The residue that stands out at this site is an aspartate on a β-strand, a negative charge set among tyrosine, phenylalanine and leucine side chains. It belongs to a RelE/ParE family toxin from the Parcubacteria group, the toxin half of a type II toxin-antitoxin system.

Target sequence: MYTIKIHQAVKKTLLKYPIQVRRDFEKVVEAFRQNPFTPYIKIKKLEKPLIGYRYKMHPYRIAYTVNTETKTVYIYDFFHRGRGYR

The aspartate is Asp77. The binder is a nanobody, numbered sequentially along the chain shown, and its three CDR loops do nearly all the touching.

Starting nanobody: QVQLVETGGGLVQAGGSLRLSCAASGNIFYINVMGWFRQAPGKQRELVAAIDIINNTDYADSVKGRFTISRDNTKGSVYLQMNSLKPEDTAVYYCAAREGLLSRGGRTYWGRGTQVTVSS

Backbone model:
Amino acid sequence: MYTIKIHQAVKKTLLKYPIQVRRDFEKVVEAFRQNPFTPYIKIKKLEKPLIGYRYKMHPYRIAYTVNTETKTVYIYDFFHRGRGYR
Amino acid sequence: QVQLVETGGGLVQAGGSLRLSCAASGNIFYINVMGWFRQAPGKQRELVAAIDIINNTDYADSVKGRFTISRDNTKGSVYLQMNSLKPEDTAVYYCAAREGLLSRGGRTYWGRGTQVTVSS
């Protein structure tokens, strides 16, 4: 059971998308509360110096980091694959 | 823009300790990872330690167990406690801050560096 923290820039970005995108994002957040490492096939590790992962929520990506000691997930980016900004 | 100012470098005997500080100013809203790199003369700049906004850390193998990175998110500051220093740790130490904006490539900001010299 993980505590989910979300960067304000991600929250602002989600307000610019149709409500169904936000609902899909919220489903991912709920899944992360239980286990932020599954399903494995949707997750790739970020390259240094960044720490964390990106999750495939097609056609979008969610960038996040996880501290397993404190049971915390921090979501710090949300973007459309194939565009530099949405 | 983000500006980084390092303090705490100097000359120390082998086996001694130093504490580096880095103060970040400007628009730190997007900064996710902060850390320390070092560069000795004739060598490439290498990662020493990094810490993200929720305190995940990454250390170079050569400093594990001797160096500790920490972060004060309210001040935008990062610290490096360096214990059991060796002459091989002699380098210019640079503070770095990395944006978490994958969608736009994210910028890395660098301080001017602070000299650490460890004498035998």
């Amino acid at each position: 059971m993980y505590t989910i923290k979300i960067h304000q820039a991600v929250k602002k970005t989600l307000l610019k998308y149709p409500i169904q995108v936000r609902r899909d994002f919220e489903k991912v957040v709920e899944a992360f509360r239980q286990n932020p490492f599954t399903p494995y096939i949707k997750i790739k590790k970020l390259e240094k110096p960044l720490i964390g992962y990106r999750y495939k929520m097609h056609p979008y990506r969610i960038a996040y980091t996880v501290n397993t000691e404190t049971k915390t997930v921090y979501i710090y980016d949300f973007f459309h694959r194939g565009r530099g900004y949405r | 823009q983000v500006q980084l100012v390092e303090t705490g470098g100097g000359l120390v005997q082998a086996g001694g300790s130093l504490r580096l500080s880095c103060a970040a100013s400007g628009n730190i809203f997007y900064i996710n990872v902060m850390g320390w790199f070092r560069q000795a003369p004739g060598k490439q700049r290498e990662l020493v330690a990094a810490i993200d906004i929720i305190n995940n850390t990454d250390y170079a193998d050569s400093v594990k167990g001797r160096f500790t990175i920490s972060r004060d998110n309210t001040k935008g500051s990062v610290y490096l406690q360096m214990n059991s220093l060796k002459p091989e740790d002699t380098a210019v130490y640079y503070c770095a801050a990395r944006e978490g904006l994958l969608s736009r490539g994210g910028r890395t900001y660098w301080g001017r560096g602070t000299q650490v010299t460890v004498s035998s």

In the starting model, CDR3 reaches Asp77 through backbone hydrogen bonds from Leu102 and Ser103, while the Leu102 side chain sits among the target's Leu46, Leu50, Ala63 and Phe79. CDR2 lies across the strands holding Thr65 to Asn67 and Thr72 to Tyr74, with its Asp58 in a salt bridge to the target's Lys48. CDR1 covers His7 to Ala9. All structures here are computed, and every shift in binding comes from a structure prediction model's scoring of the interface, not from an experiment; whether any of these designs really binds is unknown. Each step is compared with the best design so far, the parent.

The first step is N32D/R104K. Asn32, in CDR1, rests against the target's Tyr76, and Arg104, in CDR3, only grazes Gly84. The double change ranks far worse, and the parent stays. Asp32 still lies against Tyr76, while Lys104 finds no lasting partner. A likely reason is that a full negative charge suits the tyrosine ring less well than a neutral amide, though the step doesn't separate the two changes.

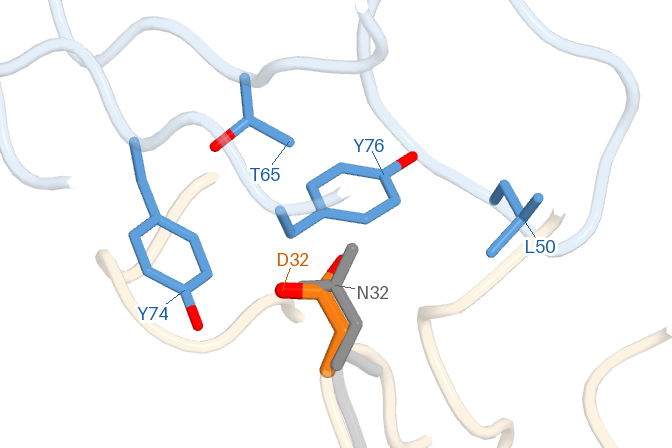
N32D near Leu50, Thr65, Tyr74 and Tyr76, with the old side chain in gray, the new one in orange and the target's residues in blue. Only one of the repeated predictions is pictured each time, with dashes for its possible hydrogen bonds; the text goes by what most predictions agree on, which may be fewer bonds.

The next step is D58V/L101H. Asp58, in CDR2, holds the salt bridge to Lys48; Leu101, in CDR3, has only slight contact with Asp77. The pair scores below the parent, which is kept. Val58 now leans on the target's Ile51, and His101 touches Asp77 as lightly as leucine did. Valine has no charge to offer Lys48, so the lost salt bridge probably matters, but the histidine could also contribute.

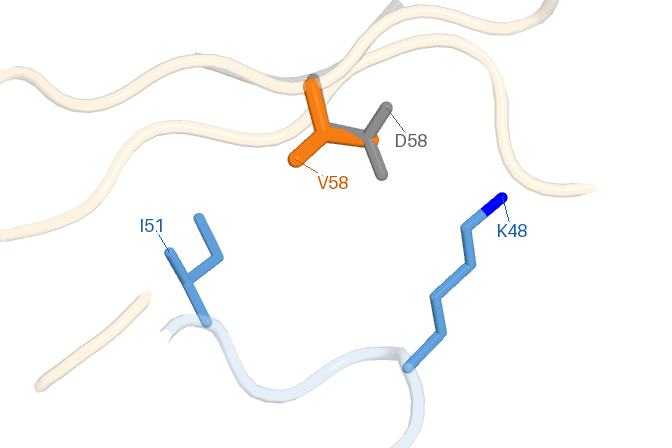
D58V beside Lys48 and Ile51 of the target.

D52Q comes next, alone. Asp52, in CDR2, packs against the target's Ile51 and Thr65 and hydrogen-bonds to Thr65. The change is predicted to weaken binding by a large margin, so the parent is unchanged. Gln52 keeps Ile51 but loses Thr65 altogether, and the neighboring salt bridge from Asp58 to Lys48 disappears too. The longer, neutral glutamine seems unable to replace the compact acid here.

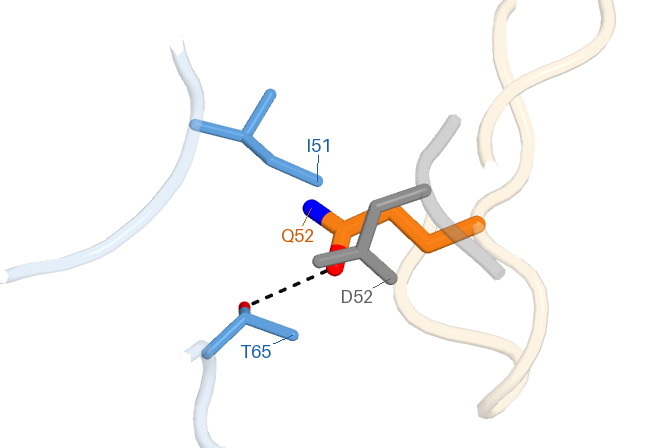
D52Q, drawn with Ile51 and Thr65 of the target.

F29G tests the tip of CDR1. Phe29 lays its ring over the target's His7, Gln8 and Ala9, and its backbone hydrogen-bonds to His7. The variant underperforms in silico, and the parent holds. Gly29 retains the backbone bond but has no side chain to cover the three residues; Leu102 also loses its contacts with Leu46 and Ala63. The missing ring is the simplest explanation.

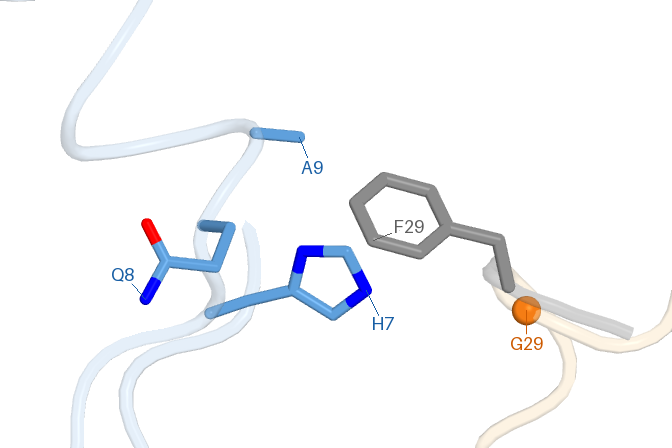
F29G at His7, Gln8 and Ala9.

With A50I, attention returns to CDR2, where Ala50 just reaches the target's Ile51. Predicted affinity is higher, and the variant becomes the new parent. Ile50 packs on both Pro49 and Ile51. The larger apolar side chain probably fills space that alanine leaves open against this apolar pair.

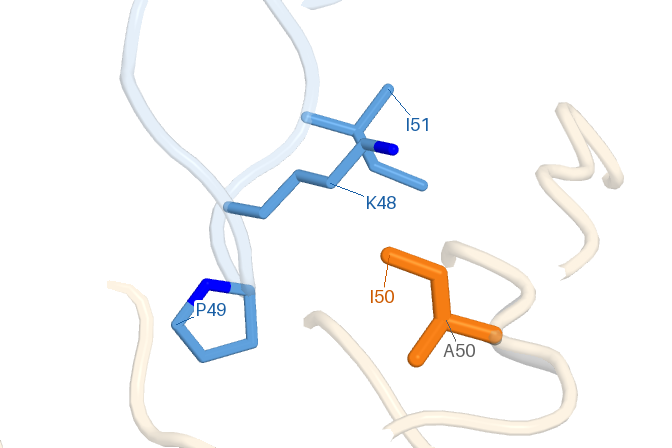
A50I next to Lys48, Pro49 and Ile51.

I54K follows. Ile54 is the center of CDR2: it packs on Thr65, Val66, Asn67, Thr72 and Tyr74, and its backbone hydrogen-bonds to Asn67. The lysine variant ranks far worse, leaving the parent in place. The model can't settle on a placement for Lys54, so there are no new contacts to read. Putting a positive charge where an apolar side chain was buried against the strands is the likely problem.

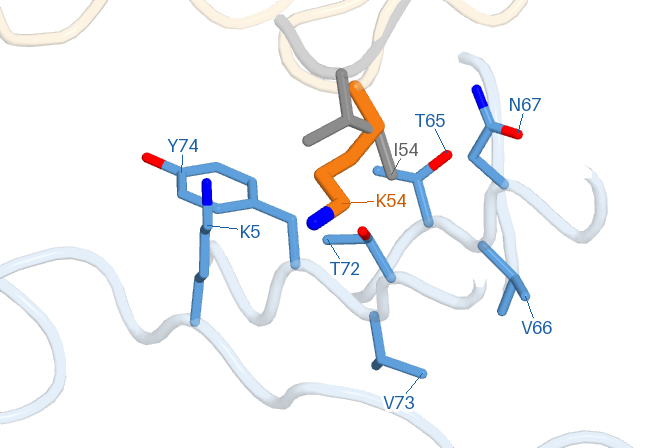
I54K laid onto the earlier design's pose, near Thr65, Val66, Asn67, Thr72 and Tyr74.

The following step joins I51M/S103Q. The binder's own Ile51, in CDR2, makes slight contact with the target's Ile51. Ser103, in CDR3, packs on Phe79 and hydrogen-bonds to Asp77 through its backbone. Together the changes outperform the parent in silico and replace it. Yet Met51 touches no more than before, and Gln103 appears only to brush Asp77. These contacts don't explain the gain, and nothing here says which change supplies it.

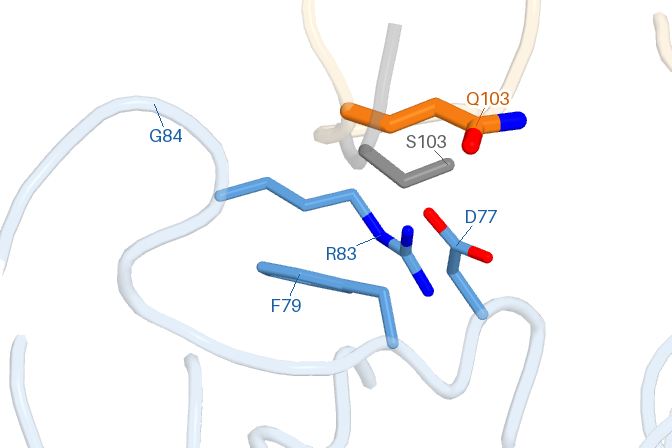
S103Q around Asp77, Phe79, Arg83 and Gly84.

N56S/L102Y alters two well-connected positions. Asn56, in CDR2, packs on the target's Asn67, and its side chain hydrogen-bonds to Thr65 and to the backbone of Val66. Leu102, in CDR3, fills the apolar patch of Leu46, Leu50, Ala63 and Phe79, with its backbone bonded to Asp77. The variant scores far below the parent, which remains. Neither new residue is placed with any confidence. Serine lacks asparagine's amide, and tyrosine is bulkier and more polar than leucine; either could be to blame.

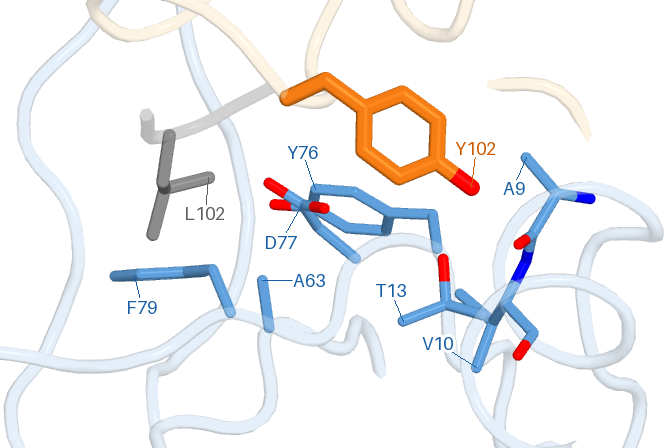
L102Y laid onto the earlier design's pose, by Ala63, Tyr76, Asp77 and Phe79.

N32R/N55F takes up CDR1 and CDR2 together. Asn32 still rests on Tyr76, and Asn55 grazes the target's Asn67. This pair, too, is predicted to weaken binding greatly, and the parent stands. The model gives no dependable position for Arg32 or Phe55. A charge at position 32 may again be a poor match for its surroundings, but the phenylalanine at 55 can't be ruled out as the cause.

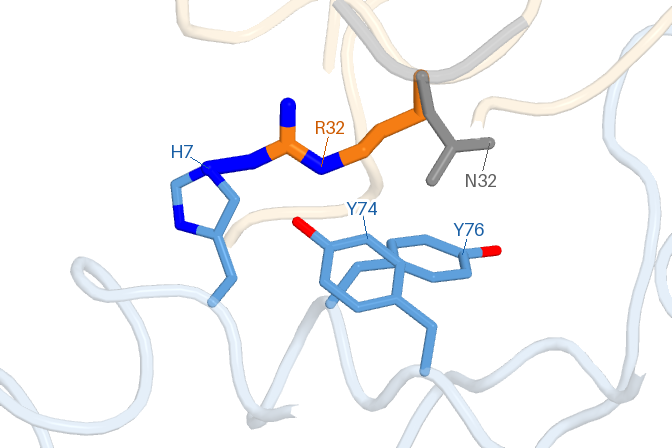
N32R near His7, Tyr74 and Tyr76.

N56T then changes Asn56 on its own, with the same hydrogen bonds to Thr65 and the Val66 backbone at stake. Predicted affinity is far lower, so nothing is carried forward. Thr56 packs on the target's Ile51 instead, and both hydrogen bonds are gone. Contacts from Phe29 and Tyr30 to Ala9 and from Val33 to Pro49 also drop out. Threonine, like serine, has no amide, which is probably what this spot needs.

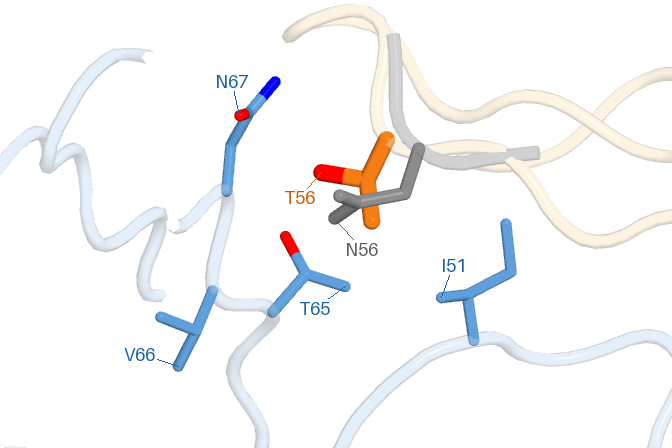
N56T with Ile51, Thr65, Val66 and Asn67 of the target.

G100R puts a long, positive side chain into CDR3. Gly100 lies close to Leu50, Tyr76 and Asp77 but makes only faint contact with them. The variant ranks far worse, and the parent is retained. This happens even though Arg100 packs on Tyr76 and forms a salt bridge with Asp77. Meanwhile Leu102 loses Leu50, Phe29 loses Ala9 and Val33 loses Pro49. The arginine's bulk probably disturbs the fit around it, at a cost greater than the new charge pair repays.

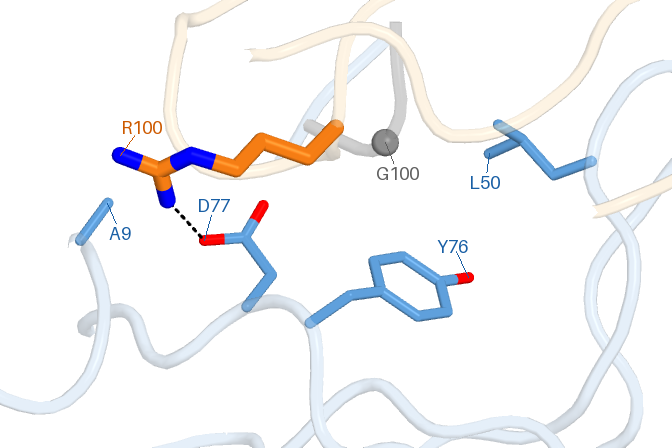
G100R among Ala9, Leu50, Tyr76 and Asp77.

F29T returns to the CDR1 tip, where Phe29 still covers His7, Gln8 and Ala9 and bonds to His7 through its backbone. The threonine variant scores below the parent, which is kept. As with glycine, the backbone bond survives and the packing does not. A small, partly polar side chain seems too little to cover this surface.

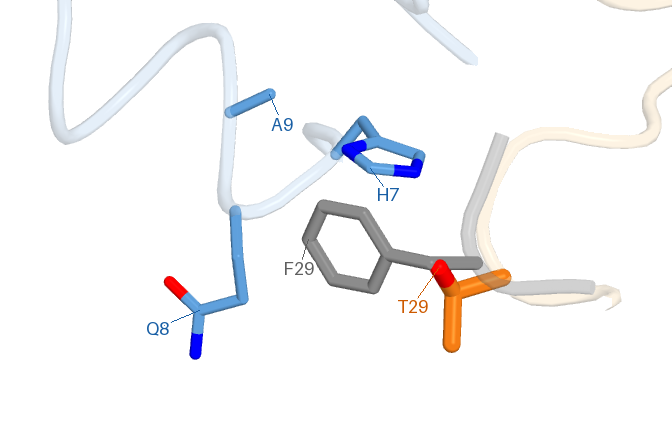
F29T over His7, Gln8 and Ala9.

Next comes F29V/I54M, which trims the same phenylalanine and swaps the central CDR2 isoleucine, still spread over Thr65 to Asn67, Thr72 and Tyr74. In silico the pair underperforms by a wide margin, and the parent is unchanged. Val29 keeps only the backbone bond to His7. Met54 holds most of its partners, including the backbone bond to Asn67, but leaves Val66, and Leu102 gives up Leu50 and Ala63. The lost ring at 29 is a likely contributor; how much the methionine adds is unclear.

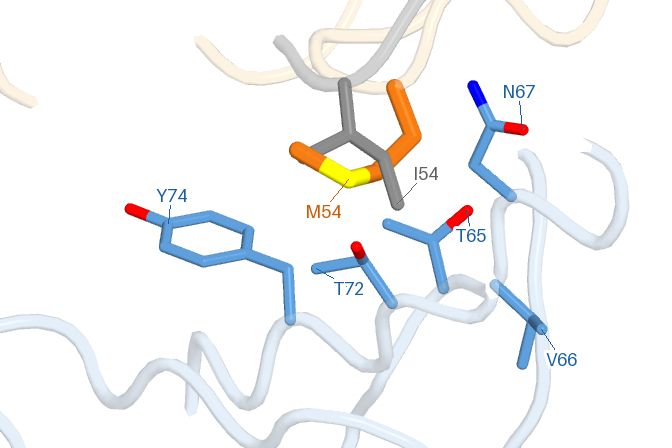
I54M across Thr65, Val66, Asn67, Thr72 and Tyr74.

N32I/L101H pairs two positions seen before. Asn32 lies against Tyr76, and Leu101 has its slight contact with Asp77. The combination ranks better and is the new parent. On paper the contacts hardly move: Ile32 packs on Tyr76 as asparagine did, and His101 still only skims Asp77. An apolar side chain may simply suit the tyrosine ring better than a polar one, though the histidine could share in the gain.

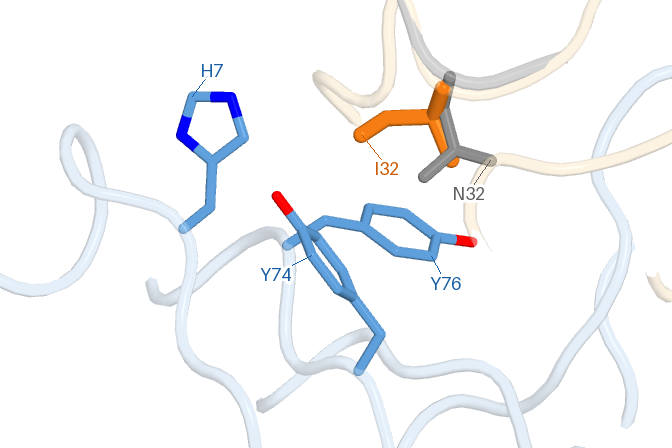
N32I by His7, Tyr74 and Tyr76.

I54M/R98K keeps the character of both side chains, apolar at 54 and positive at 98. Ile54 has its full set of strand contacts, and Arg98, in CDR3, packs on Pro49 and Leu50. The variant is predicted to weaken binding, and the parent stays. Met54 again loses Val66 while keeping the rest, Lys98 holds both of its partners, and Asn56 no longer packs on Asn67. Methionine's different shape may fit the strands less closely, but the step can't clear the lysine.

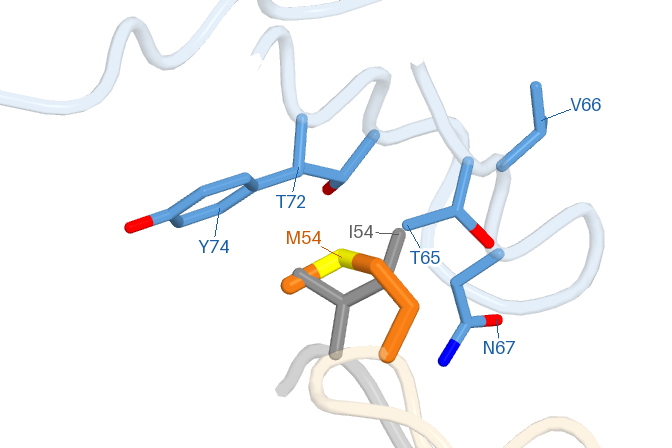
I54M against Thr65, Val66, Asn67, Thr72 and Tyr74, here from the step shared with R98K.

I50T revisits the isoleucine that packs on Pro49 and the target's Ile51. Predicted affinity is lower, so the parent keeps its place. Thr50 has no steady contact; Val33 shifts from Leu50 to Ile51, Leu47 lets go of Lys48, and Asp52 no longer packs on Thr65. The smaller, more polar side chain probably gives up apolar packing, in keeping with what A50I shows.

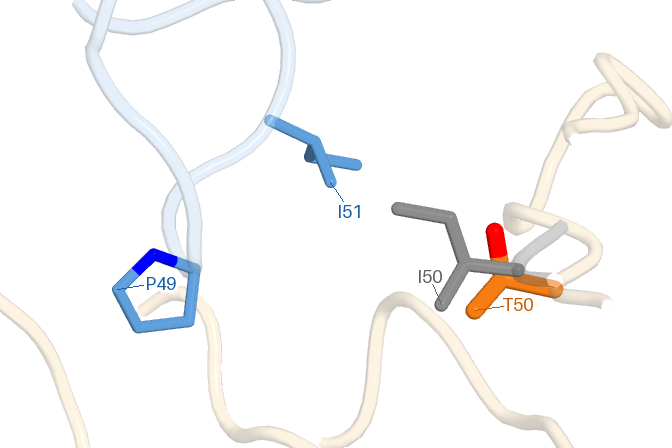
I50T facing Pro49 and Ile51.

T108M concerns the far end of CDR3, where Thr108 barely meets Pro49. The variant scores level with the parent, which is retained. Met108 does pack on Pro49, but this extra contact at the rim brings no visible predicted benefit.

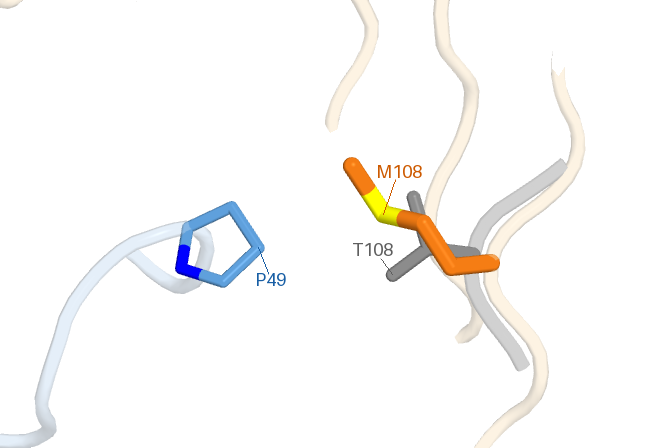
T108M beside Pro49 of the target.

The overall best is therefore the parent set by N32I/L101H, which also carries A50I and I51M/S103Q.

Final nanobody: QVQLVETGGGLVQAGGSLRLSCAASGNIFYIIVMGWFRQAPGKQRELVAIMDIINNTDYADSVKGRFTISRDNTKGSVYLQMNSLKPEDTAVYYCAAREGHLQRGGRTYWGRGTQVTVSS

It ranks far better than the starting design, and its interface is modelled with confidence. Here Gln103 packs on Phe79, and its side chain hydrogen-bonds to the backbone of His80 and Arg83, contacts that are absent from the model in which it first appears.

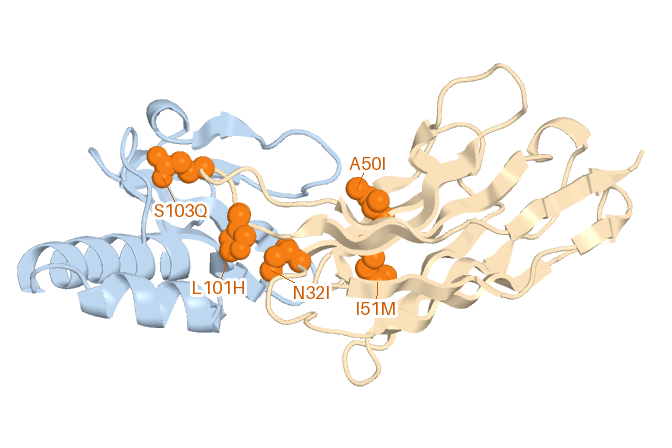
The whole complex, with the target in pale blue, the binder in pale orange and the side chains that differ from the start as orange spheres.

For this target, the predictions favor a binder that is apolar at its center and polar at a few exact points. Position 54 wants isoleucine: lysine fails badly, and methionine appears only in weaker pairs. Position 50 wants an apolar side chain large enough to reach Pro49 and Ile51. Position 29 wants a full aromatic ring over His7 to Ala9, since the backbone bond alone doesn't sustain the ranking. Facing Tyr76, position 32 seems to prefer an apolar residue to a charged one, although each test there has a companion change.

The polar points are demanding. Asp52 and Asn56 serve Thr65 and the Val66 backbone, and the substitutes tried do far worse, with serine at 56 tested only alongside L102Y. Asp58 is best kept for Lys48, and Leu102 for its apolar patch, though the evidence for both comes from paired changes. Glutamine at 103 looks favorable, with the same caution. What to avoid is a charge placed against the strands or Tyr76, and bulk at Gly100, even when it promises a salt bridge to Asp77.